Target, a DinB family protein from Cytophagales: MKAHFLKLLNYNTWANRRFLSSLQENTVVNNKVFLLLSHLLTAEEVWLCRVKGLAAPVQRLWEIYPNATLPLMLEENSREWIGYLNNCSDSDLEREIVYQNTKGETFSTRLDDIIMHMINHGSHHRGQIASMLQQEKVQVPASDYIVYVRELNPALV

Starting minibinder: SAEELVEEARELMRQFKEVVEEEQREGSDSNDERIEELKQRIYQIMDQLDEMGRFDALFSSESSNEDLVTFISAIMQRQERQRRQ

Backbone model:
């Protein structure tokens, strides 16, 4: 059970790295991609704080970060999420996390559902970024989950 | 409604641009507090739209997209000016 979620976290890191590399290796004019990439990385930090019971930096959710900062955010998020999950037991995945949304409403959500939300939220915004990059004729590497899986288990002869 | 939130955000984005341009003309950081207030109000609207699954409404029309792109550009240019100081 935990091993599956560790694989999902590694997929998320792999997908984010592909998009970040594309933004660093090409001239990108549509500046909305930087807003969305900054947002999805900050959202990962927000959810990590929530699962740890720490104050989440929701006030920075839409802040735009310089290109030099984005790789540091990506790698720190990856390291901290993987470290957090490595210290969890399988039963901790079913543990309820109590947190507040930005309106101050209180929710109780299972840790495994929070991880799935973070992964899906990242994929949602990467889809928006992919569409914007394609409109500028910037090639976007495939980032579907099945592509990641196929790289782990290459085609049979 | 998402449409009402978008129009509110667009008005704030236009105000933000005016304040940042005034700051640049005067060569002063006297507007920092107002700039941060406008940013936070805009970010709150973005968060509301995102929670509704309607963040795309900010760029669904050509004019709303232009306001959003201009807002992002103003932030990035201001960050670059502050880095050089």
């Amino acid at each position: 059970m935990k091993a599956h979620f560790l694989k999902l976290l590694n997929y998320n890191t792999w997908a984010n790295r592909r998009f970040l590399s594309s933004l660093q290796e090409n001239t990108v004019v549509n500046n909305k991609v930087f807003l969305l990439l900054s947002h999805l990385l900050t959202a990962e930090e927000v959810w990590l704080c929530r699962v740890k019971g720490l104050a989440a930096p929701v006030q920075r959710l839409w802040e735009i970060y310089p290109n030099a900062t984005l790789p540091l955010m990506l790698e720190e998020n990856s390291r901290e999420w993987i470290g957090y999950l490595n210290n969890c037991s399988d039963s901790d995945l079913e543990r309820e996390i109590v947190y507040q949304n930005t309106k101050g409403e209180t929710f109780s959500t299972r840790l495994d559902d929070i991880i799935m939300h973070m992964i899906n939220h990242g994929s949602h915004h990467r889809g928006q970024i992919a569409s914007m990059l394609q409109q500028e004729k910037v090639q976007v590497p495939a980032s579907d989950y099945i592509v990641y899986v196929r790289e782990l288990n290459p085609a049979l002869v | 409604s998402a449409e009402e939130l978008v129009e509110e955000a667009r008005e704030l984005m236009r105000q933000f641009k005016e304040v940042v341009e005034e700051e640049q003309r005067e060569g002063s950081d006297s507007n920092d507090e107002r700039i941060e207030e406008l940013k936070q109000r805009i970010y709150q609207i973005m968060d509301q739209l995102d929670e509704m699954g309607r963040f795309d409404a900010l760029f669904s029309s050509e004019s709303s997209n232009e306001d959003l792109v201009t807002f992002i550009s103003a932030i990035m240019q201001r960050q670059e000016r502050q880095r050089r100081q």

All structures and outcomes here come from comparing predicted complexes, and none is measured.

## Variant 1: positions 50, 55 and 68

Replacing the binder's aspartate 50 with glycine, phenylalanine 55 with valine and leucine 68 with methionine is predicted to destabilize the complex relative to the starting design, our first reference. Gly50 loses aspartate's contact with the target's Trp62. Val55 still reaches that tryptophan but not the target's Leu36, while Met68 moves from the target's Lys32 to Leu35. The two smaller residues probably leave the surface less well covered.

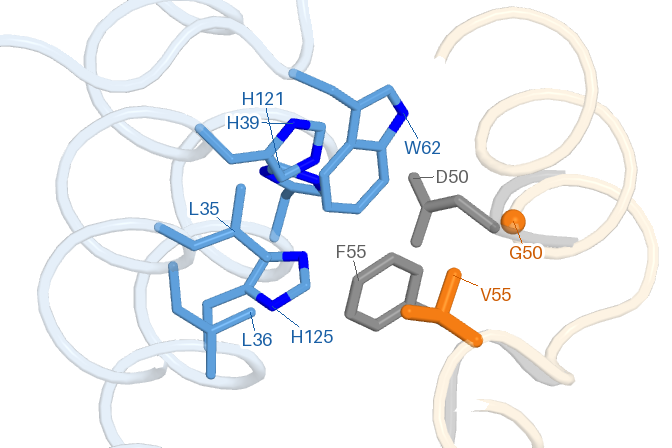
Phenylalanine 55 to valine and aspartate 50 to glycine near the target's Leu36, His39 and Trp62, with old side chains gray, new ones orange and target residues blue. Throughout, dashed lines are the polar contacts of just the one model drawn; the text counts only contacts that most of the models share.

## Variant 2: positions 39 and 51

Versus the reference, a variant with lysine 39 to arginine and glutamate 51 to glutamine is predicted to bind worse. Arg39 preserves the salt bridge to the target's Glu63, and position 51 only grazes the loop around the target's Thr102 in either form. Binder Asp47 stops resting against that threonine, but these small shifts do not clearly explain the decline.

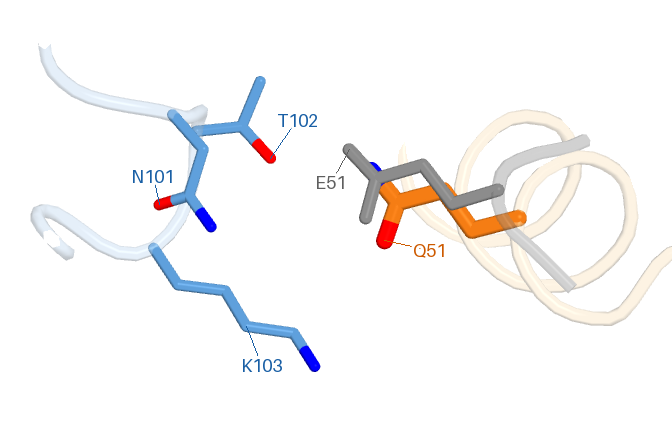
Glutamate 51 to glutamine beside the target's Asn101, Thr102 and Lys103.

## Variant 3: positions 39 and 69

Lysine 39 to glutamate with valine 69 to alanine diminishes estimated binding. Reversing the charge at 39 removes the salt bridge and plausibly repels the target's Glu63. Ala69 also loses the backbone hydrogen bond that valine makes to the target's Asn31. The starting design remains the reference.

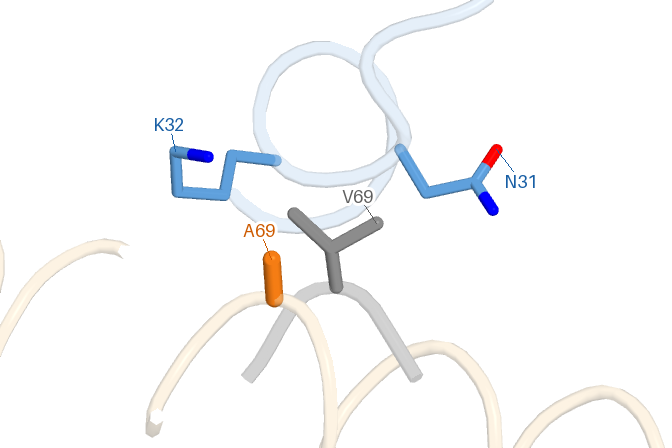
Valine 69 to alanine near the target's Asn31 and Lys32.

## Variant 4: positions 71 and 79

Incorporating phenylalanine 71 to tyrosine and glutamine 79 to asparagine is expected to boost affinity. Both lie in helix 4. Position 71 has no lasting target contact in either form, and the shorter Asn79 keeps the hydrogen bond to the backbone of the target's Ile64. Elsewhere, binder Met76 meets the target's Phe34, and binder Asp47 switches its hydrogen bond from the target's Thr102 to Trp62. A subtle reseating may explain the gain. Both replacements enter the new reference.

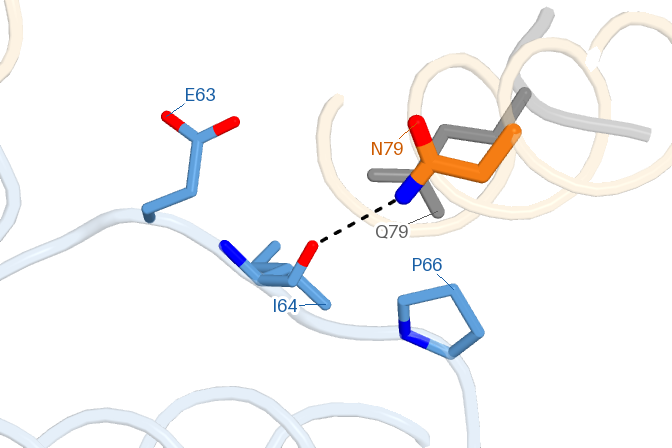
Glutamine 79 to asparagine beside the target's Glu63, Ile64 and Pro66.

## Variant 5: positions 68 and 72

Leucine 68 to tyrosine with isoleucine 72 to tyrosine is a large predicted regression. Ile72 nestles among the target's Asn31, Lys32, Leu35 and Ile64. Tyr72 gives up Lys32 and Leu35 and reaches Phe34, while Tyr68 spreads from Lys32 across the isoleucine's former site and bonds to the Asn31 backbone. Binder Val69 and Asn79 lose their hydrogen bonds, suggesting that two bulky rings disturb the seating of helix 4.

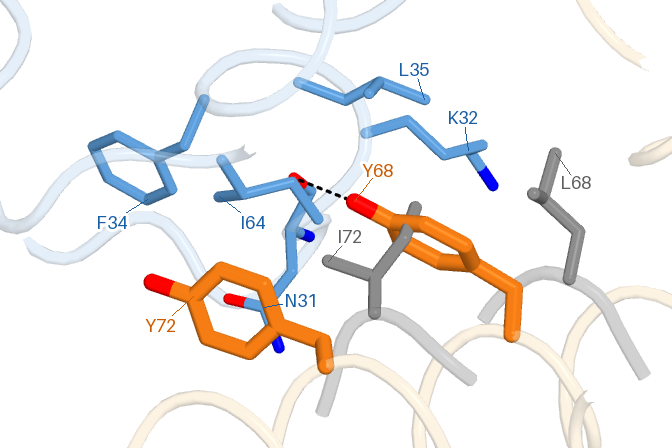
Isoleucine 72 and leucine 68 to tyrosine among the target's Asn31, Lys32, Phe34, Leu35 and Ile64.

## Variant 6: positions 59, 72 and 76

For phenylalanine 59 to tryptophan, isoleucine 72 to valine and methionine 76 to valine, the prediction is much worse. Trp59 keeps the target's Met132 but trades Lys32 for Leu36 and Gln128. Val72 also loses Lys32, and Val76 no longer lies against the target's Phe34. Shortening two hydrophobic side chains may loosen helix 4, though the larger ring at 59 could share the blame.

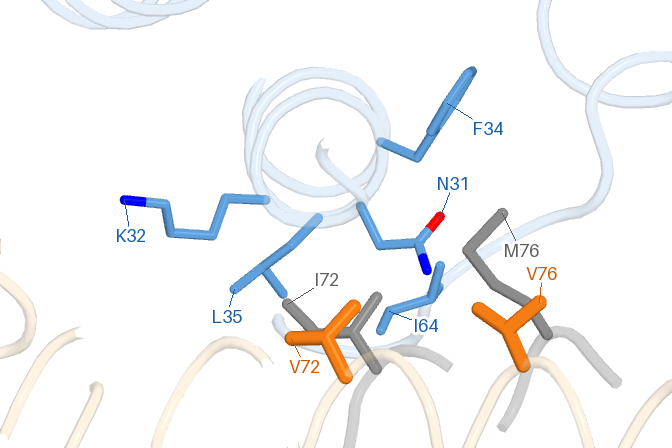
Isoleucine 72 and methionine 76 to valine near the target's Asn31, Phe34, Leu35 and Ile64.

## Variant 7: positions 59 and 76

When phenylalanine 59 to tyrosine and methionine 76 to glutamine are modeled, the complex is essentially unaffected. Tyrosine covers the target's Lys32 and Met132 just as phenylalanine does. Gln76 only brushes the target's Phe34, so methionine's closer contact appears dispensable here. Neither replacement is kept.

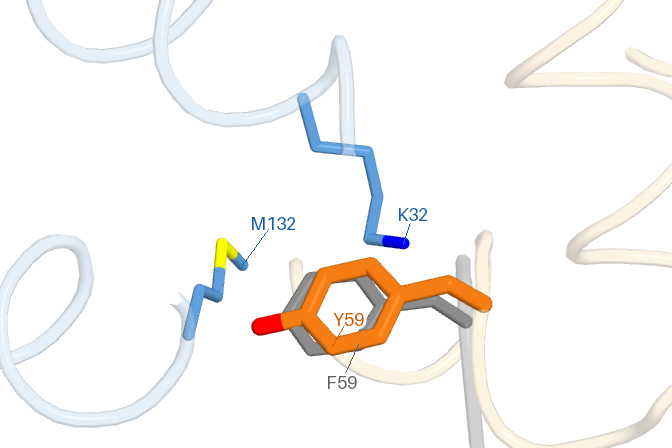
Phenylalanine 59 to tyrosine against the target's Lys32 and Met132.

## Variant 8: positions 43 and 68

Versus the reference, a variant with tyrosine 43 to proline and leucine 68 to proline is predicted to bind far worse. Pro43 loses nearly all of tyrosine's contact with the target's Trp62 and Glu63, and Pro68 leaves the target's Lys32. The binder shifts, and its Lys39 salt bridge breaks. Proline cannot donate a backbone hydrogen bond, so it probably distorts helices 2 and 4.

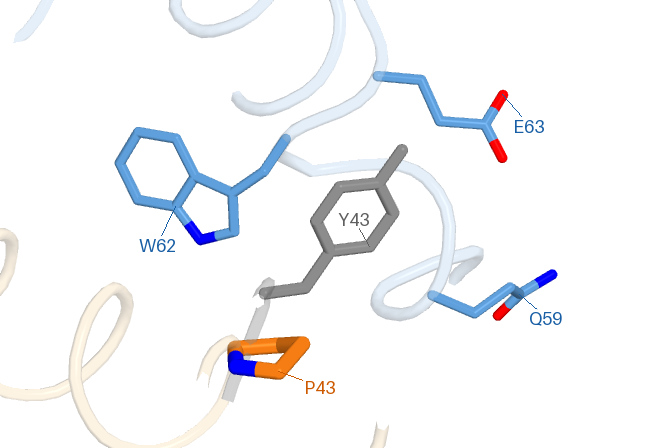
Tyrosine 43 to proline near the target's Gln59, Trp62 and Glu63.

## Variant 9: positions 51 and 59

Glutamate 51 to arginine with phenylalanine 59 to alanine sharply diminishes estimated binding. In the current reference, Glu51 forms a salt bridge with the target's Lys103, which the like-charged arginine cannot maintain. Ala59 bonds to the target's Lys32 through its backbone but no longer covers that residue or Met132. Either loss could contribute.

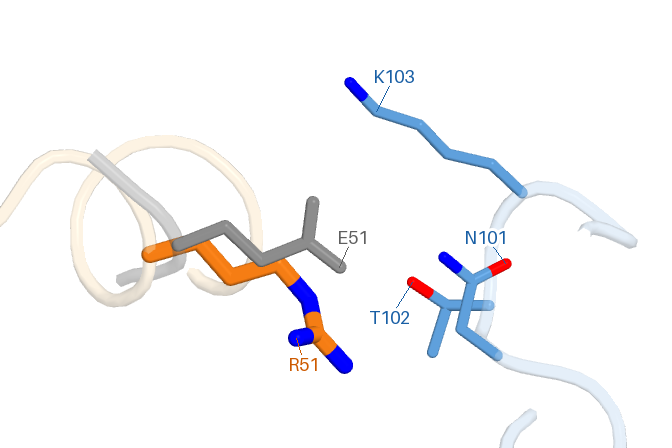
Glutamate 51 to arginine beside the target's Asn101, Thr102 and Lys103.

## Variant 10: positions 39, 47 and 65

Incorporating lysine 39 to glutamine, aspartate 47 to tyrosine and asparagine 65 to tyrosine is expected to reduce affinity greatly. The binder cannot be placed reliably, so its new contacts are unknown. The original residues make polar links to the target's Glu63, Trp62 and Lys32, respectively, and disturbing all three may remove too much of what orients the binder.

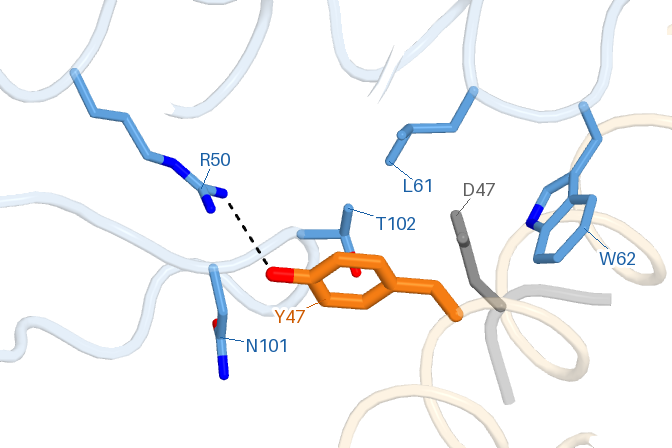
Aspartate 47 to tyrosine near the target's Leu61, Trp62 and Thr102.

## Variant 11: positions 47 and 59

Aspartate 47 to glutamine with phenylalanine 59 to glutamine gives about the same predicted binding as the reference. Gln47 retains the hydrogen bond to the target's Trp62 while leaving Thr102. The binder's Gln59 gives up the ring's contacts with the target's Lys32 and Met132 for a hydrogen bond to that lysine, which may compensate. The reference is unchanged.

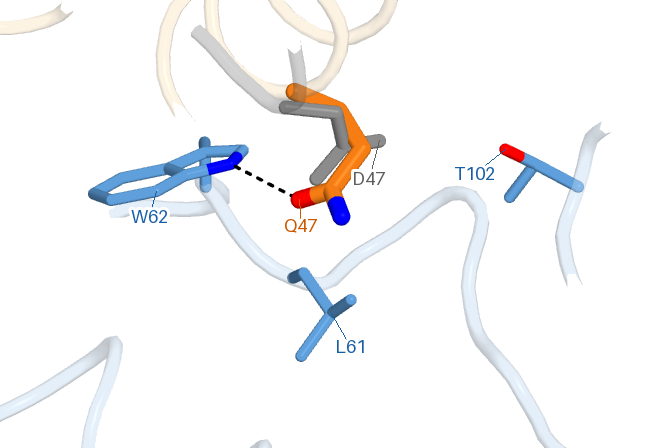
Aspartate 47 to glutamine beside the target's Leu61, Trp62 and Thr102.

## Variant 12: positions 40 and 72

For glutamine 40 to proline and isoleucine 72 to threonine, the prediction is worse. Gln40 only skims the target's Gln59, so proline costs little contact, but it may strain helix 2. Thr72 keeps isoleucine's neighbors and adds a hydrogen bond to the backbone of the target's Lys32. Even so, a smaller, polar side chain may suit the target's Leu35 and Ile64 less well.

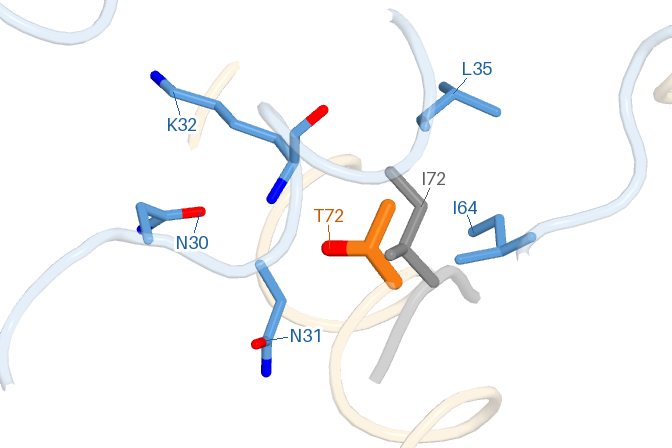
Isoleucine 72 to threonine among the target's Asn31, Lys32, Leu35 and Ile64.

## Variant 13: positions 43, 55 and 72

When tyrosine 43 to leucine, phenylalanine 55 to glutamine and isoleucine 72 to threonine are modeled, the complex is strongly destabilized. No dependable binding arrangement emerges. The variant removes two rings that flank the target's Trp62 and makes position 72 more polar, plausibly weakening two hydrophobic patches at once.

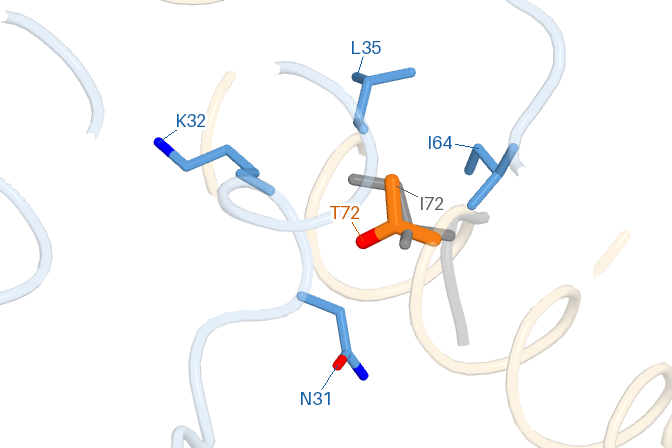
Isoleucine 72 to threonine near the target's Asn31, Lys32, Leu35 and Ile64.

## Variant 14: positions 47, 50 and 56

Versus the reference, a variant with aspartate 47 to glutamine, aspartate 50 to glutamate and aspartate 56 to glutamate is predicted to bind better. Each side chain grows by one carbon. Glu50 stays against the target's Trp62 and now hydrogen bonds to its His39, His121 and His125, a cluster well suited to a carboxylate. Glu56 bonds to the target's Gln128, where aspartate has no stable partner, and Gln47 keeps the bond to Trp62.

Since Gln47 also appears in the neutral variant 11, the longer reach of the glutamates is the likelier cause, although neither is tested alone. All three replacements enter the new reference.

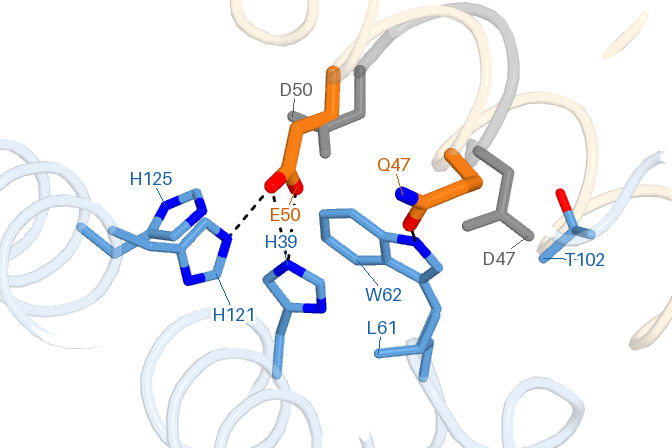
Aspartate 50 to glutamate and aspartate 47 to glutamine near the target's His39, Trp62, His121 and His125.

## Variant 15: positions 43, 46 and 51

Tyrosine 43 to aspartate, methionine 46 to phenylalanine and glutamate 51 to aspartate leave estimated binding about the same. Asp43 and Phe46 both maintain contact with the target's Trp62, although tyrosine's links to the target's Glu63 disappear. Position 51 has no persistent partner in this reference or the variant. The new ring at 46 may offset the one lost at 43. These replacements are not carried forward.

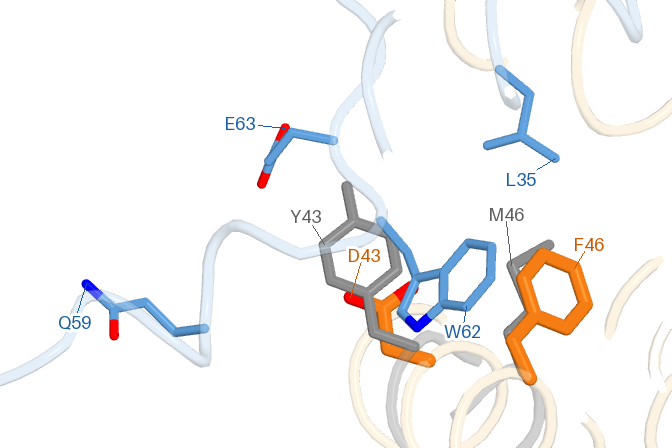
Tyrosine 43 to aspartate and methionine 46 to phenylalanine near the target's Leu35, Trp62 and Glu63.

## Variant 16: positions 47, 50 and 55

Incorporating glutamine 47 to phenylalanine, glutamate 50 to arginine and phenylalanine 55 to valine is expected to reduce affinity severely. The binder's placement becomes too uncertain to read contacts. Chemically, Phe47 cannot reproduce glutamine's hydrogen bond to the target's Trp62, Arg50 brings a bulky positive group toward the target's histidines, and Val55 offers less hydrophobic surface. Any of these could matter.

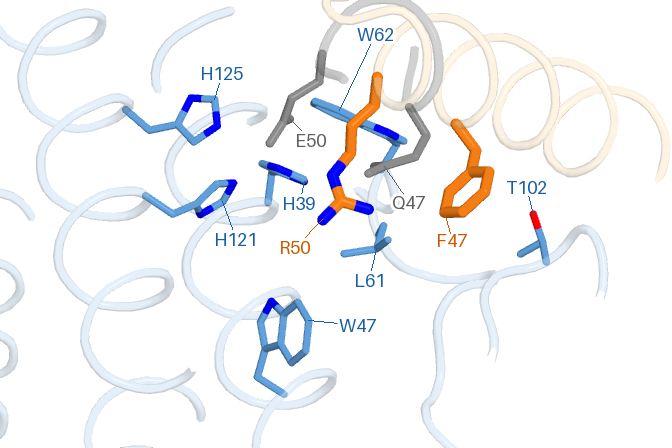
Glutamate 50 to arginine and glutamine 47 to phenylalanine near the target's His39, Trp62, His121 and His125.

## Variant 17: positions 56, 59 and 68

Glutamate 56 to glutamine, phenylalanine 59 to leucine and leucine 68 to histidine amount to a large predicted regression. Gln56 keeps the bond to the target's Gln128, and Leu59 exchanges the target's Met132 for Leu36. His68 and the Leu59 backbone both gain hydrogen bonds to the target's Lys32, while binder Asn65 loses its own. This rearrangement may be unfavorable, but the contacts do not account for so large a drop.

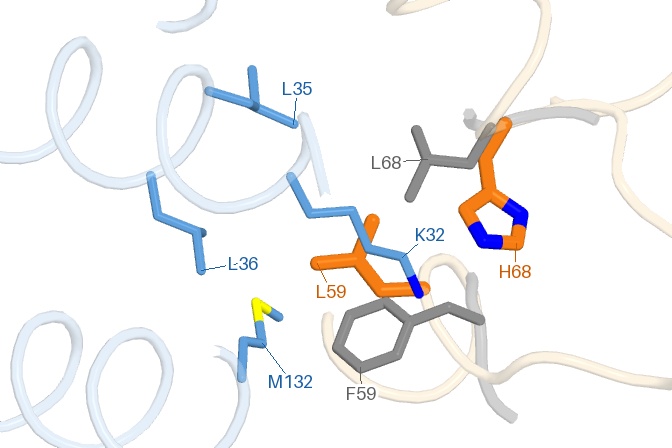
Phenylalanine 59 to leucine and leucine 68 to histidine near the target's Lys32, Leu35, Leu36 and Met132.

## What the predictions favor

The best design is variant 14, which carries Gln47, Glu50, Glu56, Tyr71 and Asn79. It has a confidently modeled interface and is predicted to bind better than the starting design.

Final sequence: SAEELVEEARELMRQFKEVVEEEQREGSDSNDERIEELKQRIYQIMQQLEEMGRFEALFSSESSNEDLVTYISAIMQRNERQRRQ

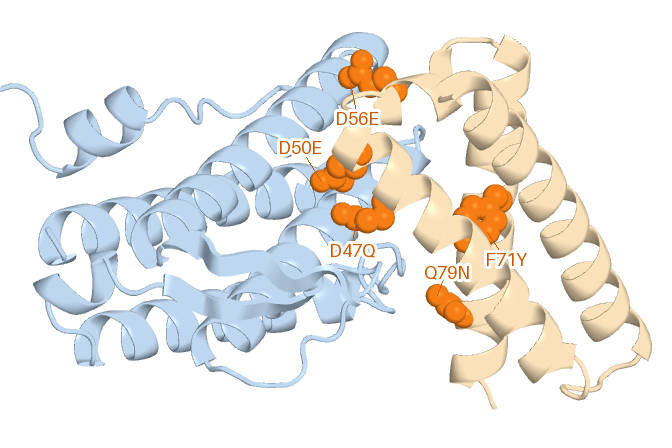
The final complex, with the target pale blue, the binder pale orange and side chains that differ from the start shown as orange spheres.

The predictions favor surrounding the target's Trp62 with binder residues: a hydrophobic side chain at 46, phenylalanine at 55 and a hydrogen-bonding group at 47. Tyr43 joins them, though aspartate is tolerated there alongside Phe46. Nearby, the favored design uses glutamate at 50 to reach the target's three histidines, glutamate at 56 for its Gln128 and lysine at 39 for its Glu63.

Against the target's Asn31, Lys32, Leu35 and Ile64, the predictions favor medium-sized aliphatic side chains, namely the binder's Leu68 and Ile72. Every variant that alters either fares worse, though always with other replacements present. Binder Asn65, Val69 and Asn79 hold this stretch with hydrogen bonds. Binder position 59 accommodates phenylalanine, tyrosine or glutamine, and position 76 methionine or glutamine.

The predictions disfavor variants with prolines in the contacting helices, aromatic rings at 47, reversed charges at 39, 50 or 51, or smaller side chains at 55 and 72. New hydrogen bonds also appear in variants that lose ground, so they are most promising when the surrounding hydrophobic fit is preserved.